# Substitutions in a minibinder against a Bacteroidota SRPBCC domain-containing protein

The target is an SRPBCC domain-containing protein from Bacteroidota.

Target sequence: MKTSTITIEILAPIQAVWKALSTTEGMKAWLDWLKVETDWLQNSPVVFTCFDKKGEILEYKGEKMIFKGIIESKMENKEITFDYPEQLAGIIKERYTLNEINAGATSVSFTQTCTDEKAQSQEEDQKQLMEMLKTKLEEK

Starting minibinder: MSEREEEREEALEELDDFFWDQVDDFLDDGDEEEAESFRDEMEEKIEEFIKEHGLDKISEGYALKRMMKIFLNKIVQFIRSLN

In silico complex, binder last:
């Protein structure tokens, strides 16, 4: 089990960064193949479903590409944590922590706990994911 | 829209179509043990296409490549998680 934290600066207001991480529409905007189903309440289940270009659920050998988690904690404009009790895709926990730098800039720390098998590419995968978030939020 | 901008947009669409066609084909017919080589071969083809069409010189090309790489890794990890 390995835990890694990546911290980046995003030139966007903290409320915009928070929306991208804590709403279904917000997550869709930077992960366009992903649908998030949850009431967004702490301790509630969250279901991530992956779709192809035609809008159909991706599947392999009859198994749908669906990831189930729990929103372990949620503090508006500060922190959201997802637990994955079944360890799908080797990920166990993901935490996003926000700190306001100023009115137009936010620091995001992304902490991920994964299995030893996934750990080999963990930091690079985290960097790619955070650069996607940054790129999308800094578009005007 | 300039002719060069149209060519880049067409290339981005062509790469996107190729990517999804290959992913769908692998998910339909691919063996679990070939998942990592499928990812590696796709990443090579994506890189070659991007360089051939100058997409590595625009932000949209970088973003598309990044998304595809993230997605390929998710596919491999998903397949490994199945019994």
């Amino acid at each position: 089990m390995k835990t890694s934290t990546i911290t980046i600066e995003i030139l966007a207001p903290i409320q915009a960064v928070w929306k991208a991480l804590s709403t279904t529409e917000g997550m869709k905007a930077w992960l366009d193949w992903l649908k998030v189903e949850t009431d967004w309440l702490q301790n509630s289940p969250v279901v991530f479903t992956c779709f192809d270009k035609k809008g159909e659920i991706l599947e392999y050998k009859g198994e749908k590409m669906i990831f189930k988690g729990i929103i372990e904690s949620k503090m508006e404009n500060k922190e959201i944590t997802f637990d994955y009790p079944e360890q799908l895709a080797g990920i166990i926990k993901e935490r996003y922590t926000l700190n306001e730098i100023n009115a137009g800039a936010t620091s995001v720390s992304f902490t991920q706990t994964c299995t030893d098998e996934k750990a080999q590419s963990q930091e690079e995968d985290q960097k790619q994911l955070m650069e996607m978030l940054k790129t999308k939020l800094e578009e005007k | 829209m300039s002719e060069r901008e149209e060519e880049r947009e067409e290339a981005l669409e062509e790469l996107d179509d190729f990517f999804w066609d290959q992913v769908d084909d692998f998910l339909d017919d691919g063996d679990e043990e070939e998942a990592e080589s499928f990812r590696d071969e796709m990443e090579e083809k994506i890189e070659e296409f991007i360089k051939e069409h100058g997409l590595d010189k625009i932000s949209e090309g970088y973003a598309l490549k990044r998304m595809m790489k993230i997605f390929l890794n998710k596919i491999v990890q998903f397949i490994r998680s199945l019994n």

All structures here are computer models, and every binding effect is predicted from their interfaces rather than measured.

## Variant 1: K74->R + R80->N

Predicted affinity decreases relative to the starting design, which remains the running best. Both positions lie in the binder's third helix. K74 only grazes target W33, M65 and I91, while arginine settles against W33. The short, neutral N80 gives up a salt bridge to target E117, and binder W20 loses contact with target L58. These losses may outweigh the new packing.

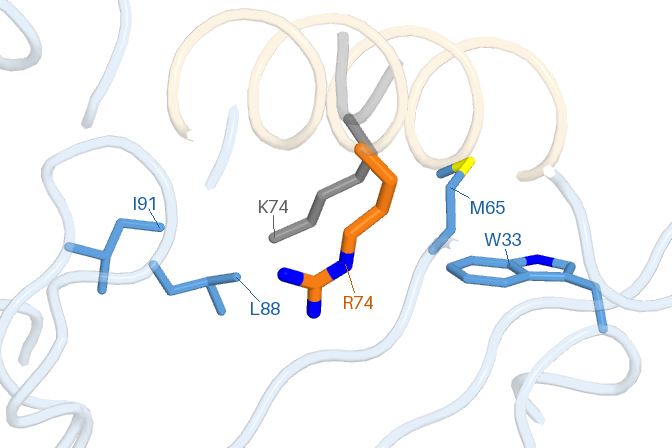
K74->R is shown near target W33, M65, L88 and I91, with the old side chain gray, the new one orange and target residues blue. Only one of the repeated predictions is pictured each time, with dashes for its possible hydrogen bonds; the discussion ignores those that don't recur across predictions.

## Variant 2: G30->F + F78->W

This pair is far less likely to bind, by the model, and is dropped. Binder G30, in the loop after the first helix, makes a backbone hydrogen bond to target Y60. F78, in the third helix, rests against target Y60, E63, K64, M65 and F67. The variant has no reliable placement, so any explanation is tentative: the loop may need glycine's flexibility, or tryptophan may be too large for the F78 site.

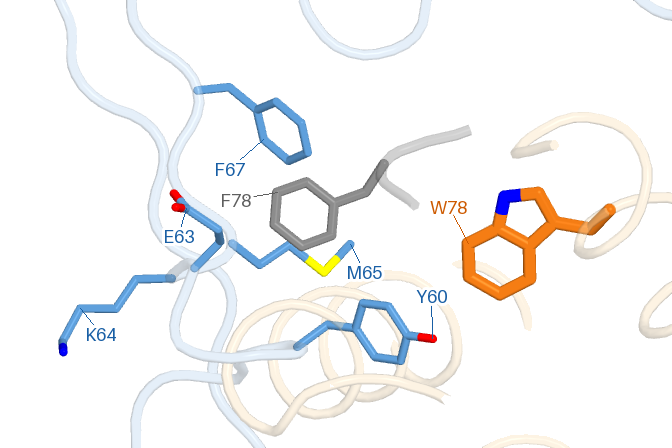
F78->W is overlaid on the earlier pose, beside target Y60, E63, K64, M65 and F67.

## Variant 3: L27->P + E32->Q

Predicted affinity falls sharply, so the starting design stays. Binder L27, in the first helix, lies against target L58 and Y60, and the backbone of E32, in the second, hydrogen-bonds to Y60. Both positions lose their contacts, and the binder docks differently. Proline is the likelier cause, since it disrupts helices as well as removing leucine's nonpolar reach.

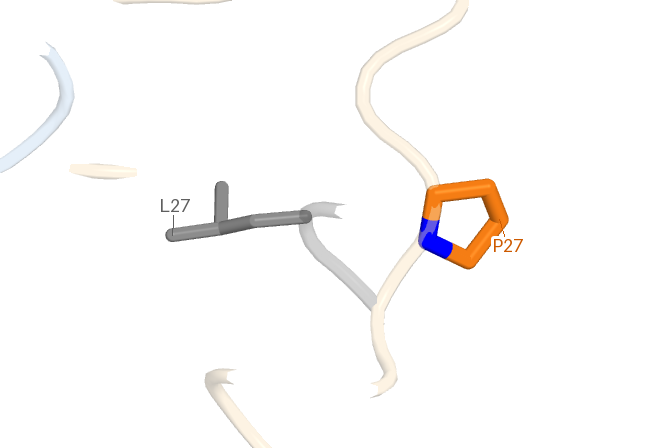
L27->P is shown with the old binder overlaid on the new pose, with no target residue near enough to draw.

## Variant 4: F18->W + M67->N

Predicted affinity increases, making this the running best. Position 18, in the binder's first helix, has no stable target contact with either ring. In the third helix, M67 touches target L31, W33 and M132. Asparagine keeps M132 and hydrogen-bonds to D32 and W33, while binder I70 gains packing on W33. A small amide plausibly suits the polar groups of this target loop, although W18 could contribute indirectly.

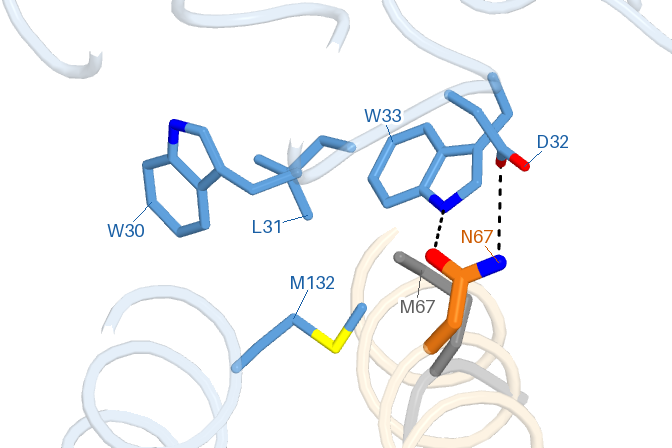
M67->N is shown among target W30, L31, D32, W33 and M132.

## Variant 5: S59->Q + K74->R

The model finds binding about as likely as before, and variant 4 stays the running best. In the binder's third helix, glutamine reaches target T135, where S59 had no lasting contact. K74 now sits against target F67, and arginine does the same. Exchanging one long, positive side chain for another seems to change little here.

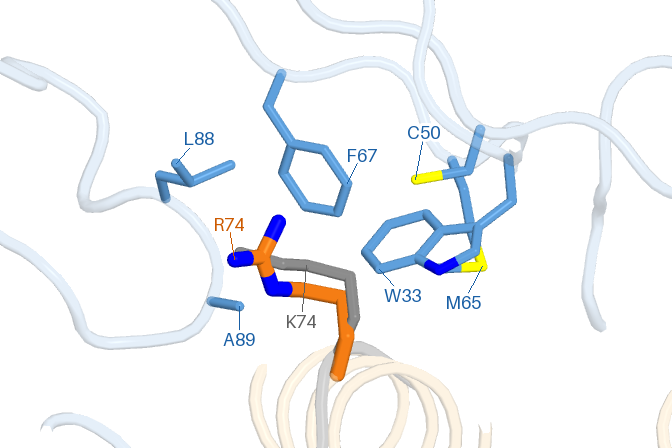
K74->R is shown with target W33, C50, M65, F67, L88 and A89.

## Variant 6: G30->M + F71->W

A large decrease in predicted affinity rules this pair out. Binder G30 supplies the backbone bond to target Y60, and F71, in the third helix, fits against target W33 and L58. The model cannot place the variant with confidence. Tryptophan may crowd that site, but this is also the second collapse involving a replacement of G30, so the loop is equally suspect.

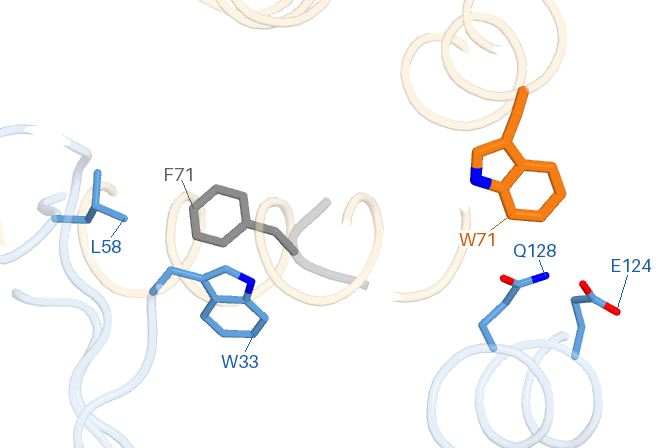
F71->W is superimposed on the earlier pose, near target W33, L58, E124 and Q128.

## Variant 7: D17->T + K74->R

Predicted affinity holds roughly steady, and neither substitution is kept. Threonine removes the salt bridge from the binder's first helix at D17 to target K53. R74 adds target W33 to its F67 contact, while binder W20 slips off target L58. Either the bridge matters little or the changes offset each other. Since K74->R has now appeared in two neutral variants, R80->N looks the likelier cause of variant 1's decline.

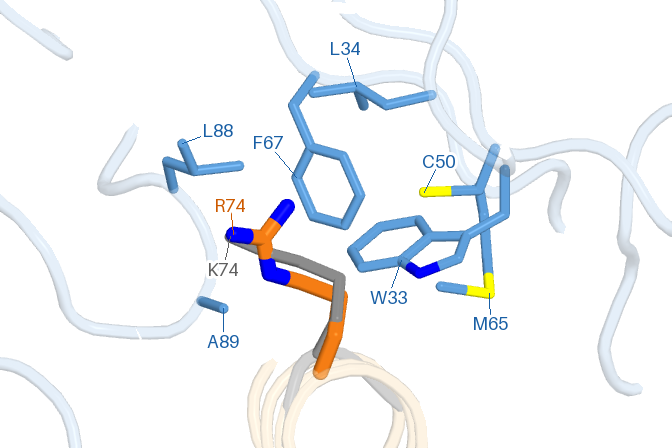
K74->R is shown beside target W33, L34, C50, M65, F67, L88 and A89.

## Variant 8: F26->L + S81->R

The design becomes less likely to bind, by the model, and is set aside. Binder position 26, in the first helix, only brushes target Y60 with either residue. In the third helix, S81 sits against target A89, whereas arginine merely skims I66, F67 and E86. Binder N83 gains hydrogen bonds to target Y60 and K61, but binder E32 loses its backbone bond to Y60. Arginine may fit poorly, or losing the F26 ring may shift the binder's own packing.

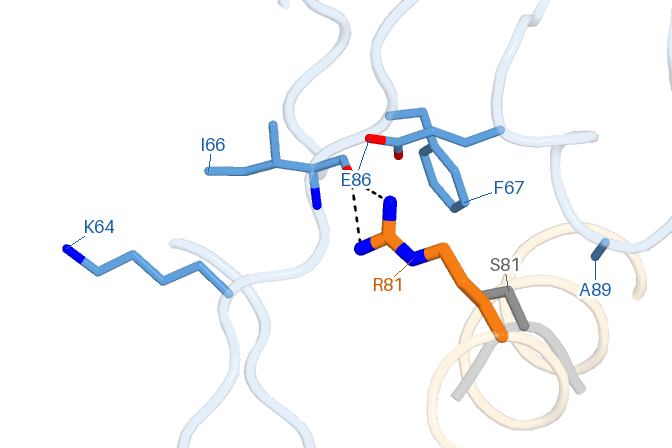
S81->R is shown near target K64, I66, F67, E86 and A89.

## Variant 9: F26->Y + I70->M

Predicted affinity decreases, leaving variant 4 in place. Binder Y26 is as marginal to target Y60 as phenylalanine was. I70, in the third helix, spans target W33 and the helical residues Q128, L129 and M132. Methionine keeps the helix contacts but loses W33, and binder I75 loses target M65. Branched isoleucine may fill this space better, though both declines in variants 8 and 9 also involve replacing F26.

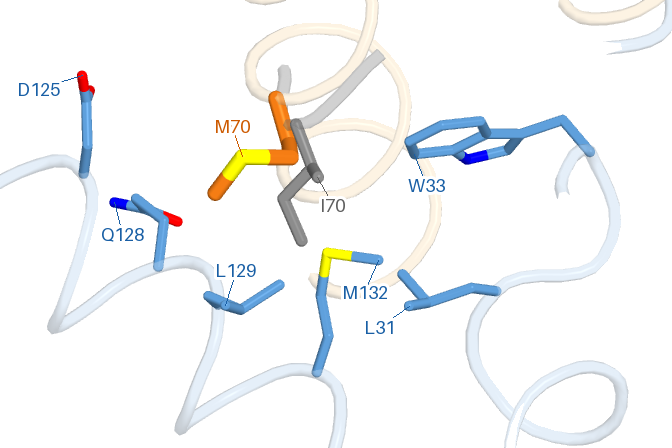
I70->M is shown among target L31, W33, D125, Q128, L129 and M132.

## Variant 10: S59->Q + I75->L

This variant is more likely to bind, by the model, and becomes the running best. Binder Q59 adds only glancing contact with target T135 and E139. L75, in the third helix, packs against target M65 as isoleucine did, but binder F71 and K74 now reach M65 too. Binder W20 loses target L58. Since S59->Q brought no gain in variant 5, the likelier explanation is that leucine's shape lets the helix settle around M65.

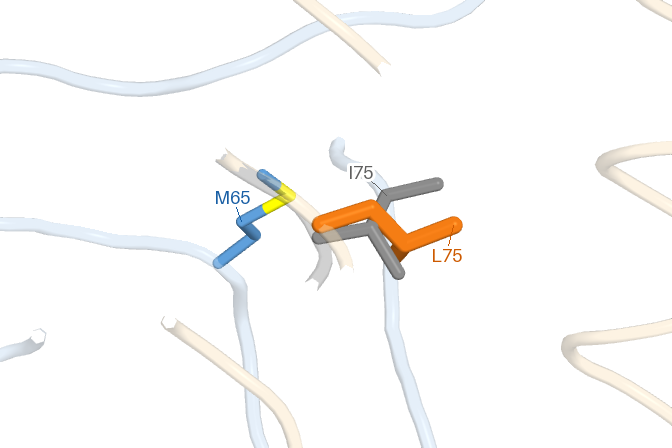
I75->L is shown next to target M65.

## Variant 11: L27->E + L75->T

Predicted affinity drops steeply, and variant 10 stays. Binder L27 covers target L58 and Y60, and L75 covers M65. The variant adopts a different pose, in which both new residues hydrogen-bond to target Y60 and E27 forms a salt bridge with K61. These polar links apparently cannot replace the nonpolar packing of the leucines.

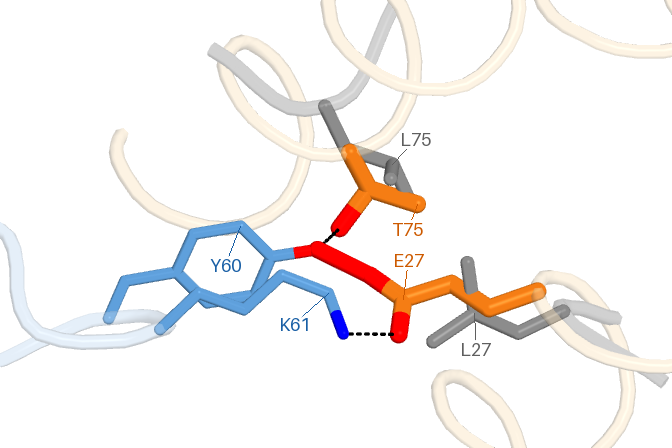
L27->E + L75->T is shown near target Y60 and K61, with the old binder overlaid on the new pose.

## Variant 12: R66->E + F71->D

Binding is much less likely, by the model, so both substitutions are discarded. In the binder's third helix, R66 lies along target Q128, E131 and M132, while F71 meets W33, L58 and M65. No dependable pose emerges. Glutamate could repel E131, and aspartate would put a charge in a hydrophobic patch. Either might be enough.

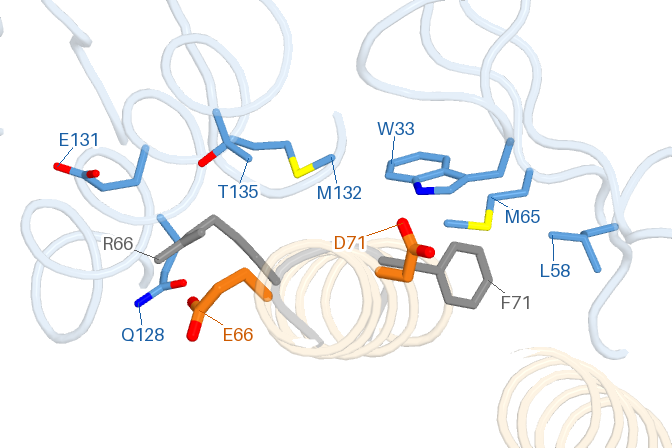
R66->E + F71->D is overlaid on the earlier pose, with target W33, L58, M65, Q128, E131, M132 and T135.

## Variant 13: D31->H + L82->I

Predicted affinity is essentially unchanged, and the running best stands. Binder loop position 31 hardly reaches target Y60 with either side chain. At the end of the third helix, isoleucine keeps L82's contact with target E63 and adds Y60. This edge of the interface seems to accept either aliphatic shape.

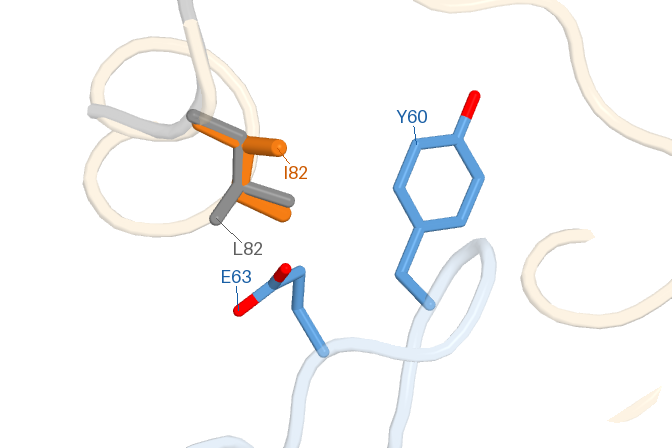
L82->I is shown beside target Y60 and E63.

## Variant 14: F71->L + K74->I

Predicted affinity rises, and this becomes the running best. Binder L71 keeps target W33 but gives up the ring's contacts with L58 and M65. I74 packs against target W33 and F67, where lysine touched M65 and F67. Elsewhere, binder D16, W20 and L82 gain packing on target K53, L58 and Y60, respectively. A compact, uncharged residue between two aromatics makes chemical sense, and the smaller L71 may let the first helix sit closer. Their separate contributions are unknown.

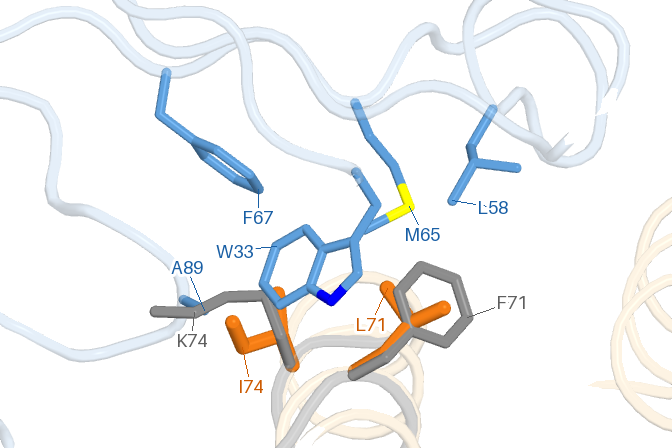
F71->L + K74->I is shown with target W33, L58, M65, F67 and A89.

## Variant 15: E32->H + N73->Q

The predicted binding barely moves, so variant 14 is retained. Binder H32 preserves the backbone bond to target Y60 and also leans on that residue. In the third helix, Q73 keeps asparagine's hydrogen bond to target D125, packs against it and adds a bond to S121. Binder L82 loses Y60. The added polar contact may bring little because it competes with water.

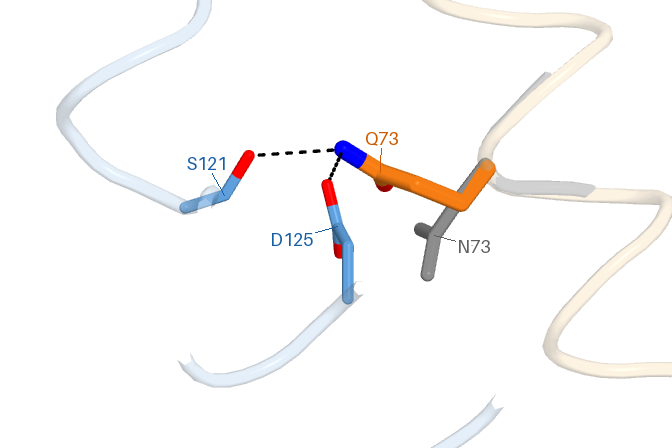
N73->Q is shown near target S121 and D125.

## Variant 16: L71->R + I74->F

By the model, this pair is less likely to bind, and it is not kept. Binder R71 still touches target W33, while F74 keeps W33 but trades F67 for L88. Binder I70 also loses W33, N67 its hydrogen bond to target D32, and D16 its packing on target K53. The added bulk, or arginine's charge, probably disturbs the fit around W33.

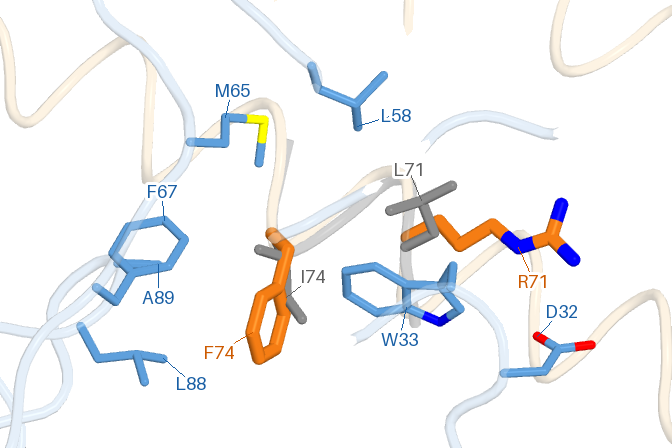
L71->R + I74->F is shown among target D32, W33, L58, M65, F67, L88 and A89.

## Variant 17: D16->S + E32->A

Predicted affinity stays about level, and variant 14 carries on. In the binder's first helix, serine replaces D16's salt bridge and packing on target K53 with a hydrogen bond. A32 keeps the bond to target Y60, as a backbone interaction allows. Binder N67 loses its bond to target D32, which suggests that this link is dispensable too.

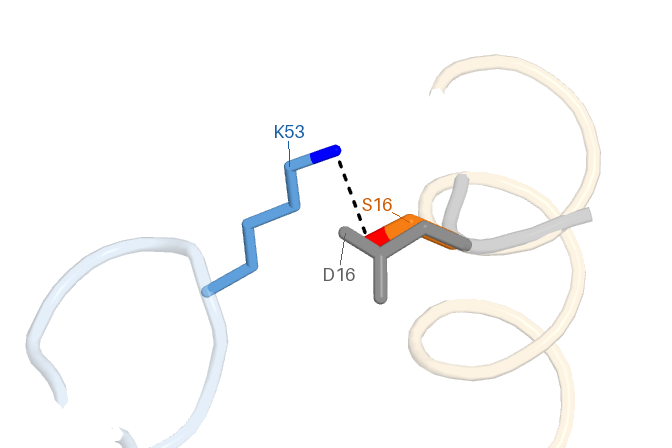
D16->S is shown next to target K53.

## Variant 18: D24->N + D31->N

There is no clear change in predicted affinity, and the pair is not adopted. Binder D24, in the first helix, sits near the like-charged target D52, and asparagine turns that encounter into a hydrogen bond. Binder N31 remains at the fringe of target Y60, while L82 loses Y60. The contacts do not show why relieving the apparent repulsion brings no gain.

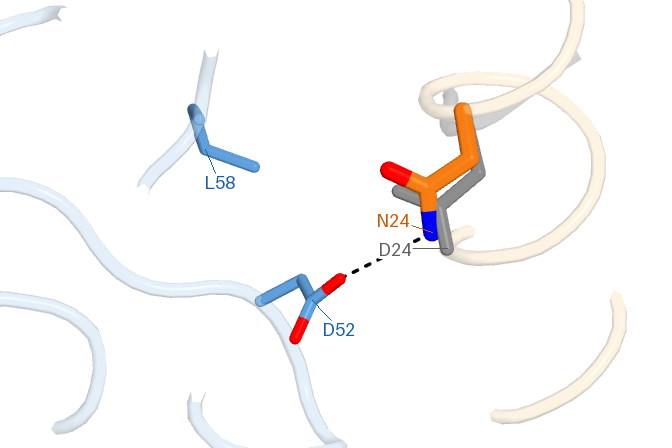
D24->N is shown near target D52 and L58.

## What the predictions favor for this target

The overall best is variant 14, which carries F18->W + S59->Q + M67->N + F71->L + K74->I + I75->L. Its interface is modelled with confidence, and it is predicted to be far more likely to bind than the starting design.

Final minibinder: MSEREEEREEALEELDDWFWDQVDDFLDDGDEEEAESFRDEMEEKIEEFIKEHGLDKIQEGYALKRNMKILLNILVQFIRSLN

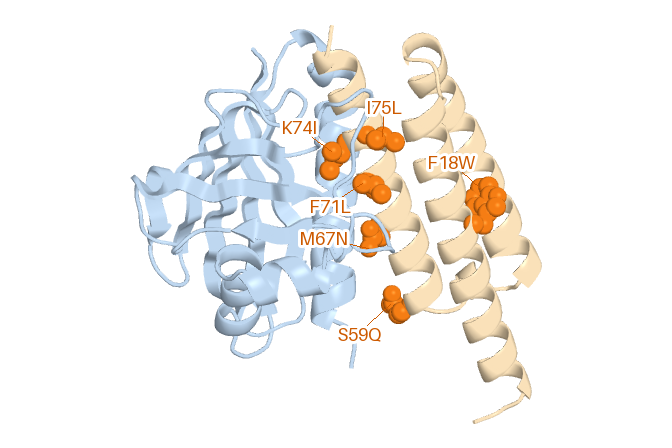
The final complex is shown with the target pale blue, the binder pale orange and side chains that differ from the start as orange spheres.

Most substitutions were tested only in pairs, so preferences at single positions are inferences. The predictions favor medium-sized aliphatic residues along the binder's third helix: I70, L71 and I74 around target W33, with I70 also reaching L129 and M132, I74 reaching F67, and L75 covering M65. Beside them, they favor a small hydrogen-bonding amide at binder 67, facing target D32 and W33.

They also support keeping binder R66 along the target helix, F78 against target M65 and F67, and a nonpolar L27 against target L58 and Y60, with G30 in the following loop. Binder W20 adds broad packing from target W33 to L58, but was never varied. Binder positions 16, 17, 24, 31, 32, 73 and 82 tolerate the replacements tried, with no predicted benefit from extra polar bonds.

The predictions argue against charge or extra bulk at binder 71, large aromatics at 74 and 78, polar residues at 27 and 75, proline in the first helix, an acid at 66 facing target E131, and large replacements for G30.